Minibinder variants against a bacterial RES domain-containing protein

The target is a bacterial RES domain-containing protein.

Target sequence: MFRVFPWIRSARRRGPGHPLFTAPIQGAGRVDNPEHYPTVYASDSPAGAIAEAFGNHAIWSPQLLQGPPDLPGSVRALVALDAKKIEVLDLDDARELVRRELRPSAVVTRERAVTQRWALEAFREKRWGGVRWWSYYDPRWGSFGVWHWSNLHALEIAPLTPEHPALVEAASVLSRPWKDRCL

Starting binder, the first template: MSIYEQAKKALKQALNSTPPFYLYEFQGVMLEAVDKLPDDEAKEIFKKSKKKLKKAIKKFKDSGKLSEAQYQKHLRILKNFEYQFKYYLKNMK

All structures and outcomes here come from computational predictions of the interface, not from measurements.

1. What does p.Tyr83Arg do? In binder helix 4, Tyr83 lies against target Glu35 and His36 and hydrogen-bonds to the His36 backbone. The mutation is expected to hurt badly. The binder can no longer be placed reliably, perhaps because a flexible, charged chain cannot replace the ring's packing.

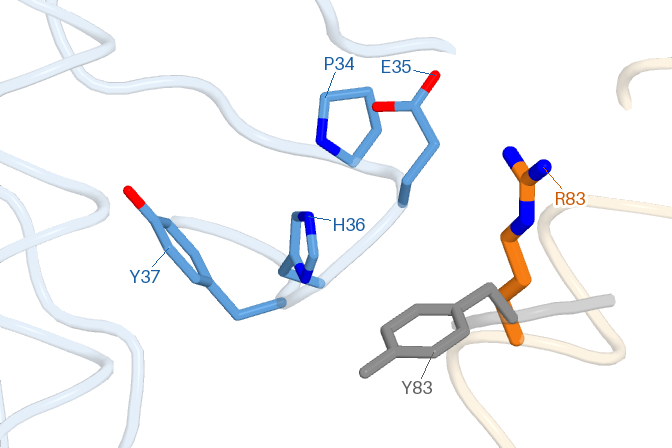
The site of p.Tyr83Arg, with the old side chain gray, the new one orange, and target Pro34, Glu35, His36 and Tyr37 blue. Only one of the repeated predictions is pictured each time, with dashes for its possible hydrogen bonds; some don't hold up in repeat predictions, and the text doesn't count them.

2. How does p.Tyr83Gln fare in the same spot, against target Glu35 and His36? It brings a large predicted loss. Again no dependable complex emerges, suggesting that the missing tyrosine matters more than the replacement's charge.

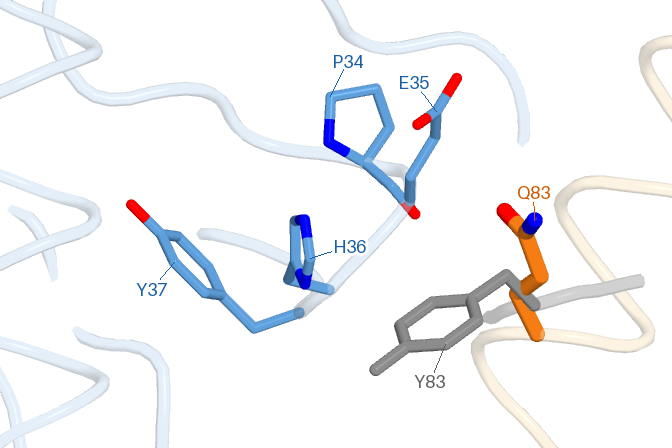
Mutation p.Tyr83Gln beside target Pro34, Glu35, His36 and Tyr37.

3. What follows from p.Arg76Pro, where the arginine forms a salt bridge with target Glu35? It is predicted to impair binding severely. The binder's placement becomes uncertain; proline cannot keep the bridge and probably distorts helix 4.

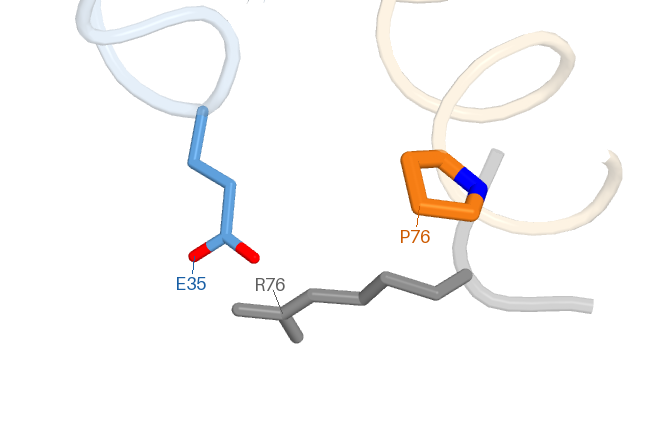
Mutation p.Arg76Pro with target Glu35.

4. What about p.Tyr88His, at a helix 4 residue resting on target Trp149? This is a large predicted gain, and the design becomes the template. His88 only grazes target Arg14 and Trp149. Elsewhere, binder Pro20 shifts from target Ile25 to Asp70, binder Tyr22 leaves Asp70, and binder Phe21 meets target Pro16 and Pro72. The smaller ring may let the binder settle differently.

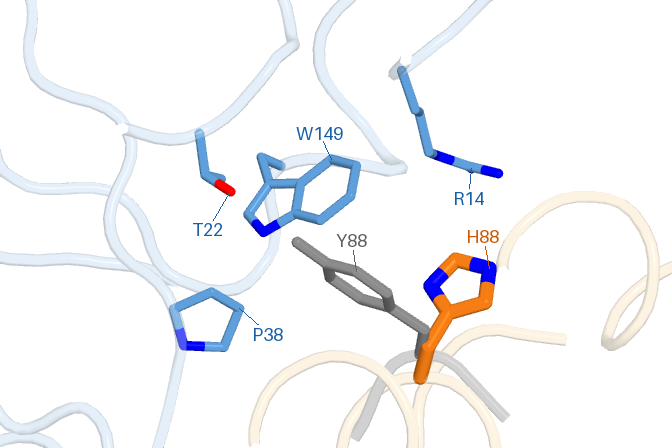
Mutation p.Tyr88His among target Arg14, Thr22, Pro38 and Trp149.

5. How does p.Pro20Asn affect helix 2, where the proline touches target Asp70? It is expected to hurt greatly. Asn20 finds no lasting partner, and binder Lys73 loses its salt bridge to Asp70. Proline's rigidity may position this end of the helix.

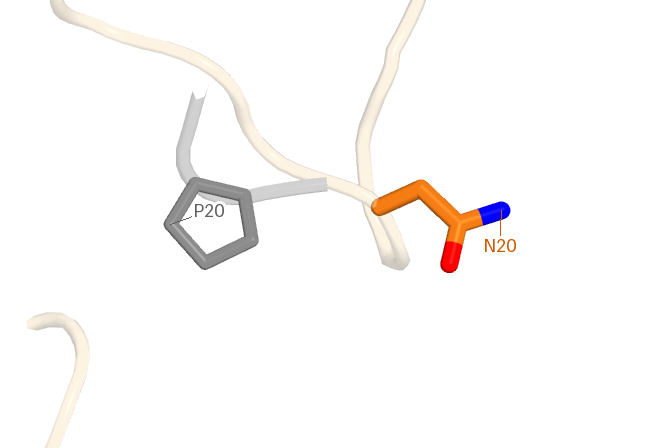
Mutation p.Pro20Asn, with the old binder overlaid on the new pose and no target residue near enough to draw.

6. What happens with p.Val29Ala, whose valine in helix 2 presses against target Arg12? The predicted loss is large. No reliable binding arrangement appears, possibly because alanine is too small to support the arginine's hydrocarbon stem.

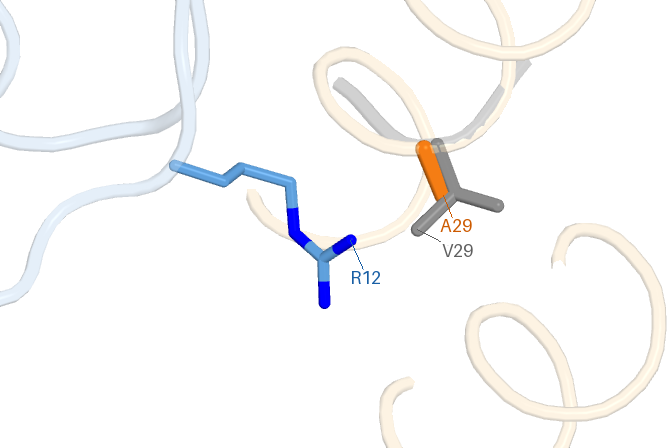
Mutation p.Val29Ala beside target Arg12.

7. What does p.Met92Arg do in the binder's terminal loop, where methionine contacts target Trp149 and Ser150? It is predicted to impair binding sharply. Arg92 makes no stable contact, and the bridge from binder Lys73 to target Asp70 disappears. This patch seems to prefer a nonpolar chain.

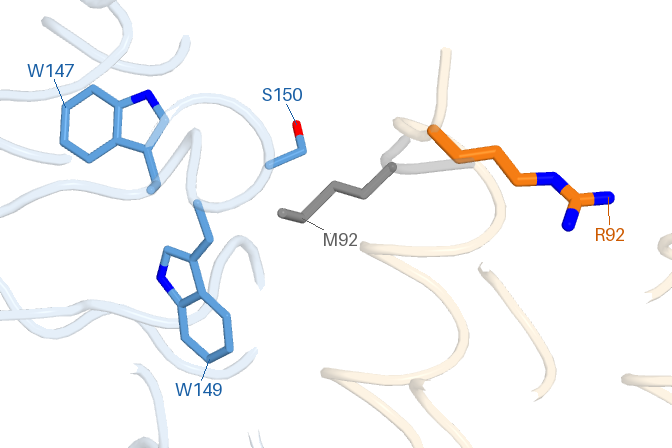
Mutation p.Met92Arg with target Trp147, Trp149 and Ser150.

8. How does p.Tyr87Ile fare? In helix 4, Tyr87 nestles against target Tyr37, Pro38 and Phe123 and hydrogen-bonds to the Trp147 backbone. The result is a large predicted loss. Ile87 touches target His36, Tyr37 and Pro38 but misses Phe123 and Trp147, while binder Met92 leaves target Ser150. Isoleucine's branching close to the backbone may fit this helical site poorly.

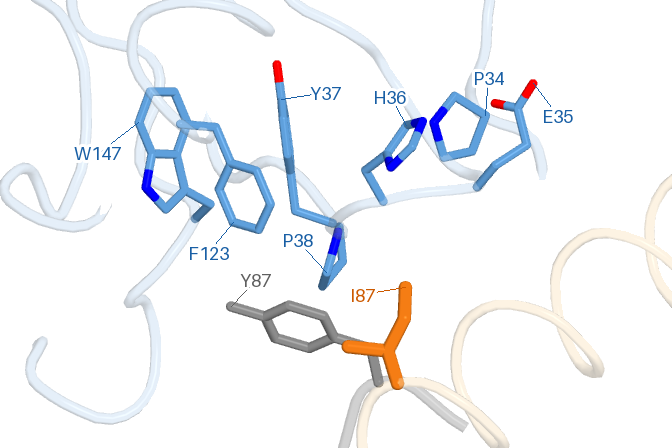
Mutation p.Tyr87Ile among target residues including His36, Tyr37, Pro38, Phe123 and Trp147.

9. What comes of p.Asn80Gly, at a helix 4 residue that hydrogen-bonds to the backbone of target Pro24 and Gln26? It is expected to help, and joins the template. Gly80 merely brushes Pro24, while binder Gln84 trades a hydrogen bond with target Thr22 for one with the Ala23 backbone. Removing the side chain may ease crowding, though the contacts alone do not explain the gain.

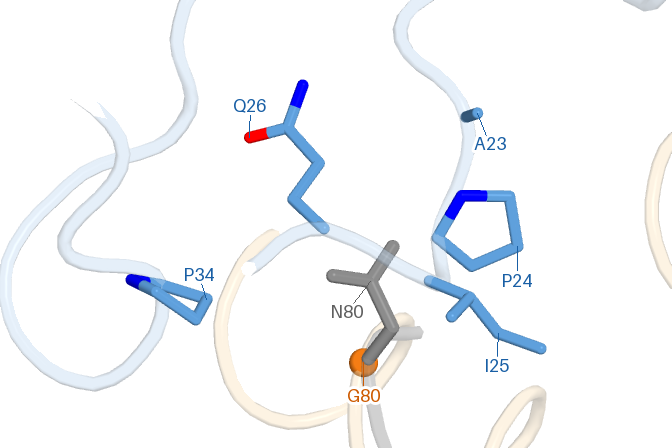
Mutation p.Asn80Gly near target Ala23, Pro24, Ile25, Gln26 and Pro34.

10. What about p.Tyr87Lys, replacing the tyrosine that meets target Tyr37, Pro38, Phe123 and Trp147? This mutation is expected to hurt severely. The model gives no trustworthy placement, plausibly because a charge is costly in such nonpolar surroundings.

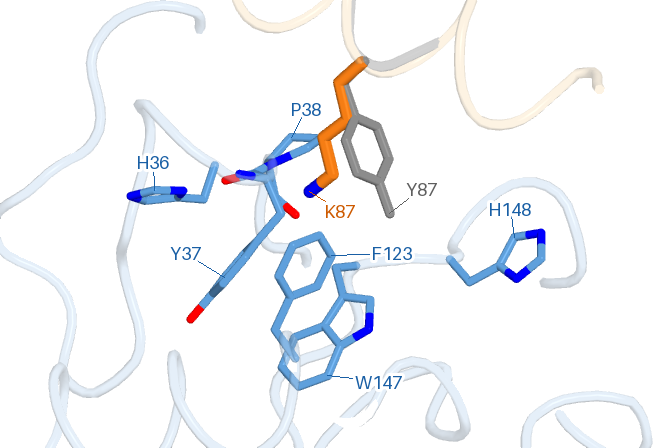
The p.Tyr87Lys variant overlaid on the earlier pose, with target His36, Tyr37, Pro38, Phe123, Trp147 and His148.

11. What is the effect of p.Gly28Ala + p.Phe81Ile? Gly28 in helix 2 skims the target loop from Arg12 to Gly15, and Phe81 in helix 4 hardly reaches target Pro24. The pair is predicted to improve binding, and both enter the template. Ala28 now sits against Arg12 and Ile81 against Pro24. Binder Glu25 gains a salt bridge to Arg12, although some packing on target residues 70 to 72 is lost. Snugger nonpolar contacts may be responsible, but neither mutation can be credited alone.

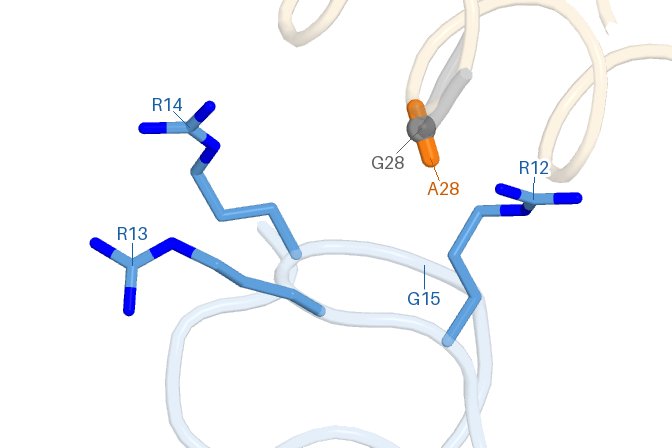
Mutation p.Gly28Ala beside target Arg12, Arg13, Arg14 and Gly15.

12. How does p.Tyr87Leu fare, with the tyrosine still contacting target Tyr37, Pro38, Phe123 and Trp147? Predicted binding is about unchanged, and the template stays. Leu87 rests on target His36 and Tyr37, so the ring and its hydrogen bond appear dispensable here. Leucine suits a helix better than isoleucine and lacks lysine's charge, although those were tried on earlier templates.

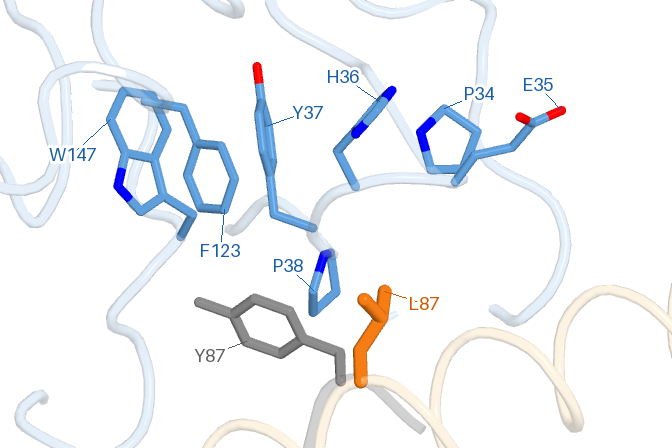
Mutation p.Tyr87Leu among target residues including His36, Tyr37, Pro38, Phe123 and Trp147.

13. What does p.Tyr24His + p.Lys73Arg do? Tyr24 in helix 2 fits against target Pro16, Phe21, Pro24 and Leu71 and hydrogen-bonds to Asp70, which also forms a salt bridge with binder Lys73. The design shows a large predicted loss. His24 keeps the first three contacts but misses Leu71 and Asp70, and Arg73 only grazes target Ile25. Binder Pro20 also leaves Asp70, so releasing that aspartate is a likely cause, with each mutation's share unknown.

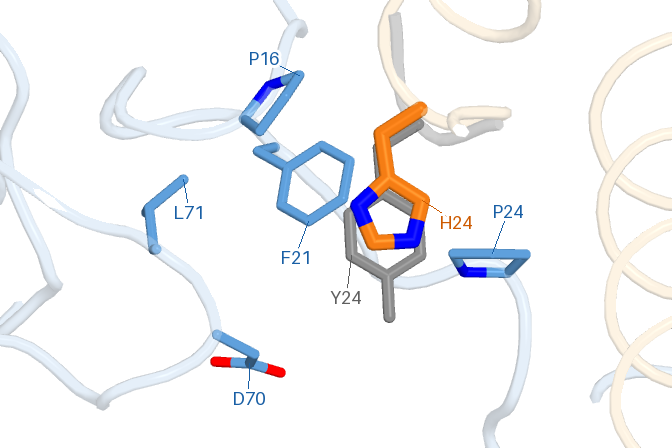
Mutation p.Tyr24His with target Pro16, Phe21, Pro24, Asp70 and Leu71.

14. What happens with p.Gln6Phe, where the helix 1 glutamine hydrogen-bonds to target Arg12? It is predicted to impair binding greatly. Phe6 has no consistent target contact, and binder Pro20 and Lys73 both lose target Asp70. The ring cannot replace the amide's hydrogen bond and may shift the binder.

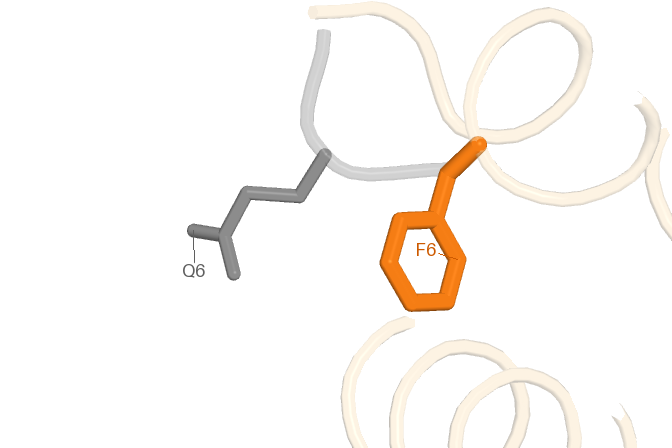
Mutation p.Gln6Phe, with the old binder overlaid on the new pose and no target residue near enough to draw.

15. What about p.Ala28Arg, at the alanine lying against target Arg12? It is expected to make little difference, so the template keeps alanine. Arg28 stretches along target residues 12 to 15 but brings its positive charge near Arg12, which loses its bonds to binder Gln6 and Glu25. The extra packing and the lost polar contacts may cancel.

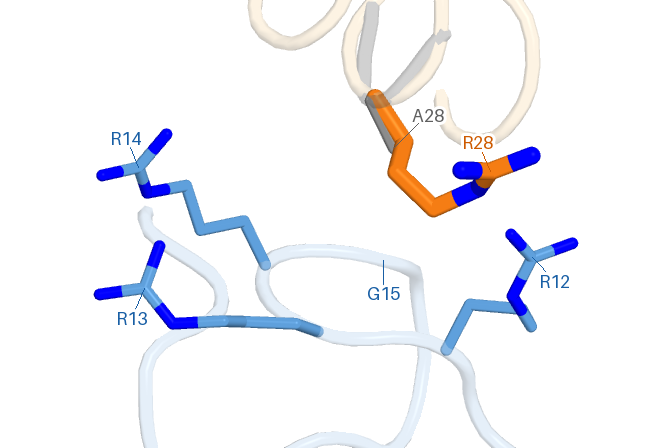
Mutation p.Ala28Arg beside target Arg12, Arg13, Arg14 and Gly15.

16. How does p.Glu32Val + p.Lys73Ile fare? Glu32 in helix 2 forms a salt bridge with target Arg12, and Lys73 in helix 4 forms one with target Asp70. Together the mutations are expected to hurt badly. Val32 holds no steady contact, and Ile73 just brushes target Ile25. Losing the charge pairs probably matters, though their effects cannot be separated.

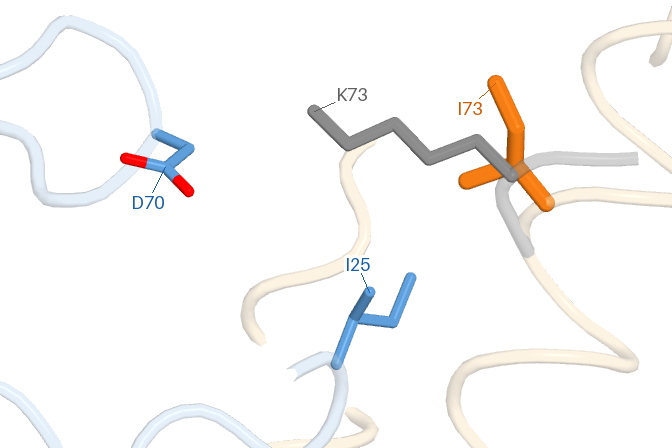
Mutation p.Lys73Ile with target Ile25 and Asp70.

17. What follows from p.Val29Gln + p.Asn91Ser? Val29 leans on target Arg12, while Asn91 in helix 4 scarcely reaches target His148. The outcome is a predicted loss. Gln29 still contacts Arg12 and Ser91 lightly touches target Ser150, but binder Pro20 and Lys73 lose target Asp70, and binder Met92 loses Ser150. These indirect changes may explain a result that cannot be assigned to either mutation.

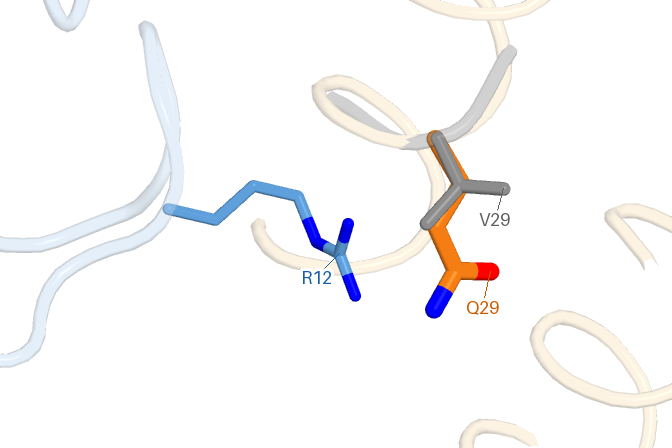
Mutation p.Val29Gln beside target Arg12.

The best overall is design 11, carrying p.Gly28Ala + p.Asn80Gly + p.Phe81Ile + p.Tyr88His. It shows a large predicted gain over the start, and its interface is modelled with confidence.

Final sequence: MSIYEQAKKALKQALNSTPPFYLYEFQAVMLEAVDKLPDDEAKEIFKKSKKKLKKAIKKFKDSGKLSEAQYQKHLRILKGIEYQFKYHLKNMK

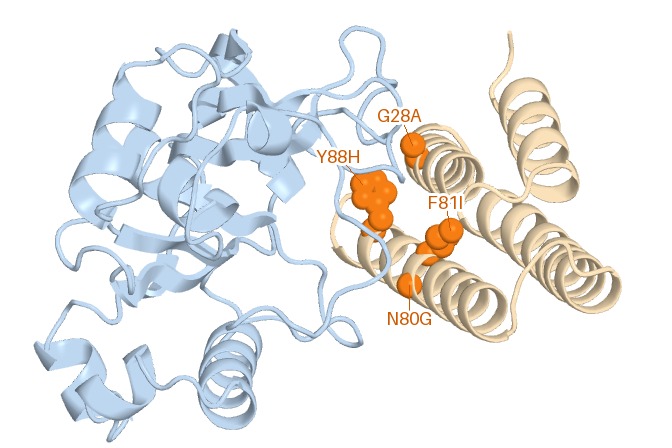
The final complex, with the target pale blue, the binder pale orange, and side chains that differ from the start as orange spheres.

The predictions favor a binder that lays helices 2 and 4 across the target's loops. Around target Arg12, they favor acidic Glu25 and Glu32, a hydrogen-bonding Gln6, and compact nonpolar residues at 28 and 29, although position 28 tolerates arginine. Target Asp70 is best served by binder Pro20, Tyr24 and Lys73, with the tyrosine ring also covering the neighboring nonpolar patch.

Along helix 4, they favor glycine at 80, tyrosine at 83 and histidine at 88, with Ile81 against target Pro24 and Gln84 bonding to the target backbone. Position 87 accepts tyrosine or leucine, and methionine suits position 92 just beyond the helix. The predictions argue against proline at 76, arginine or glutamine at 83, isoleucine or lysine at 87, arginine at 92, alanine at 29 and phenylalanine at 6, as well as mutations that release target Asp70.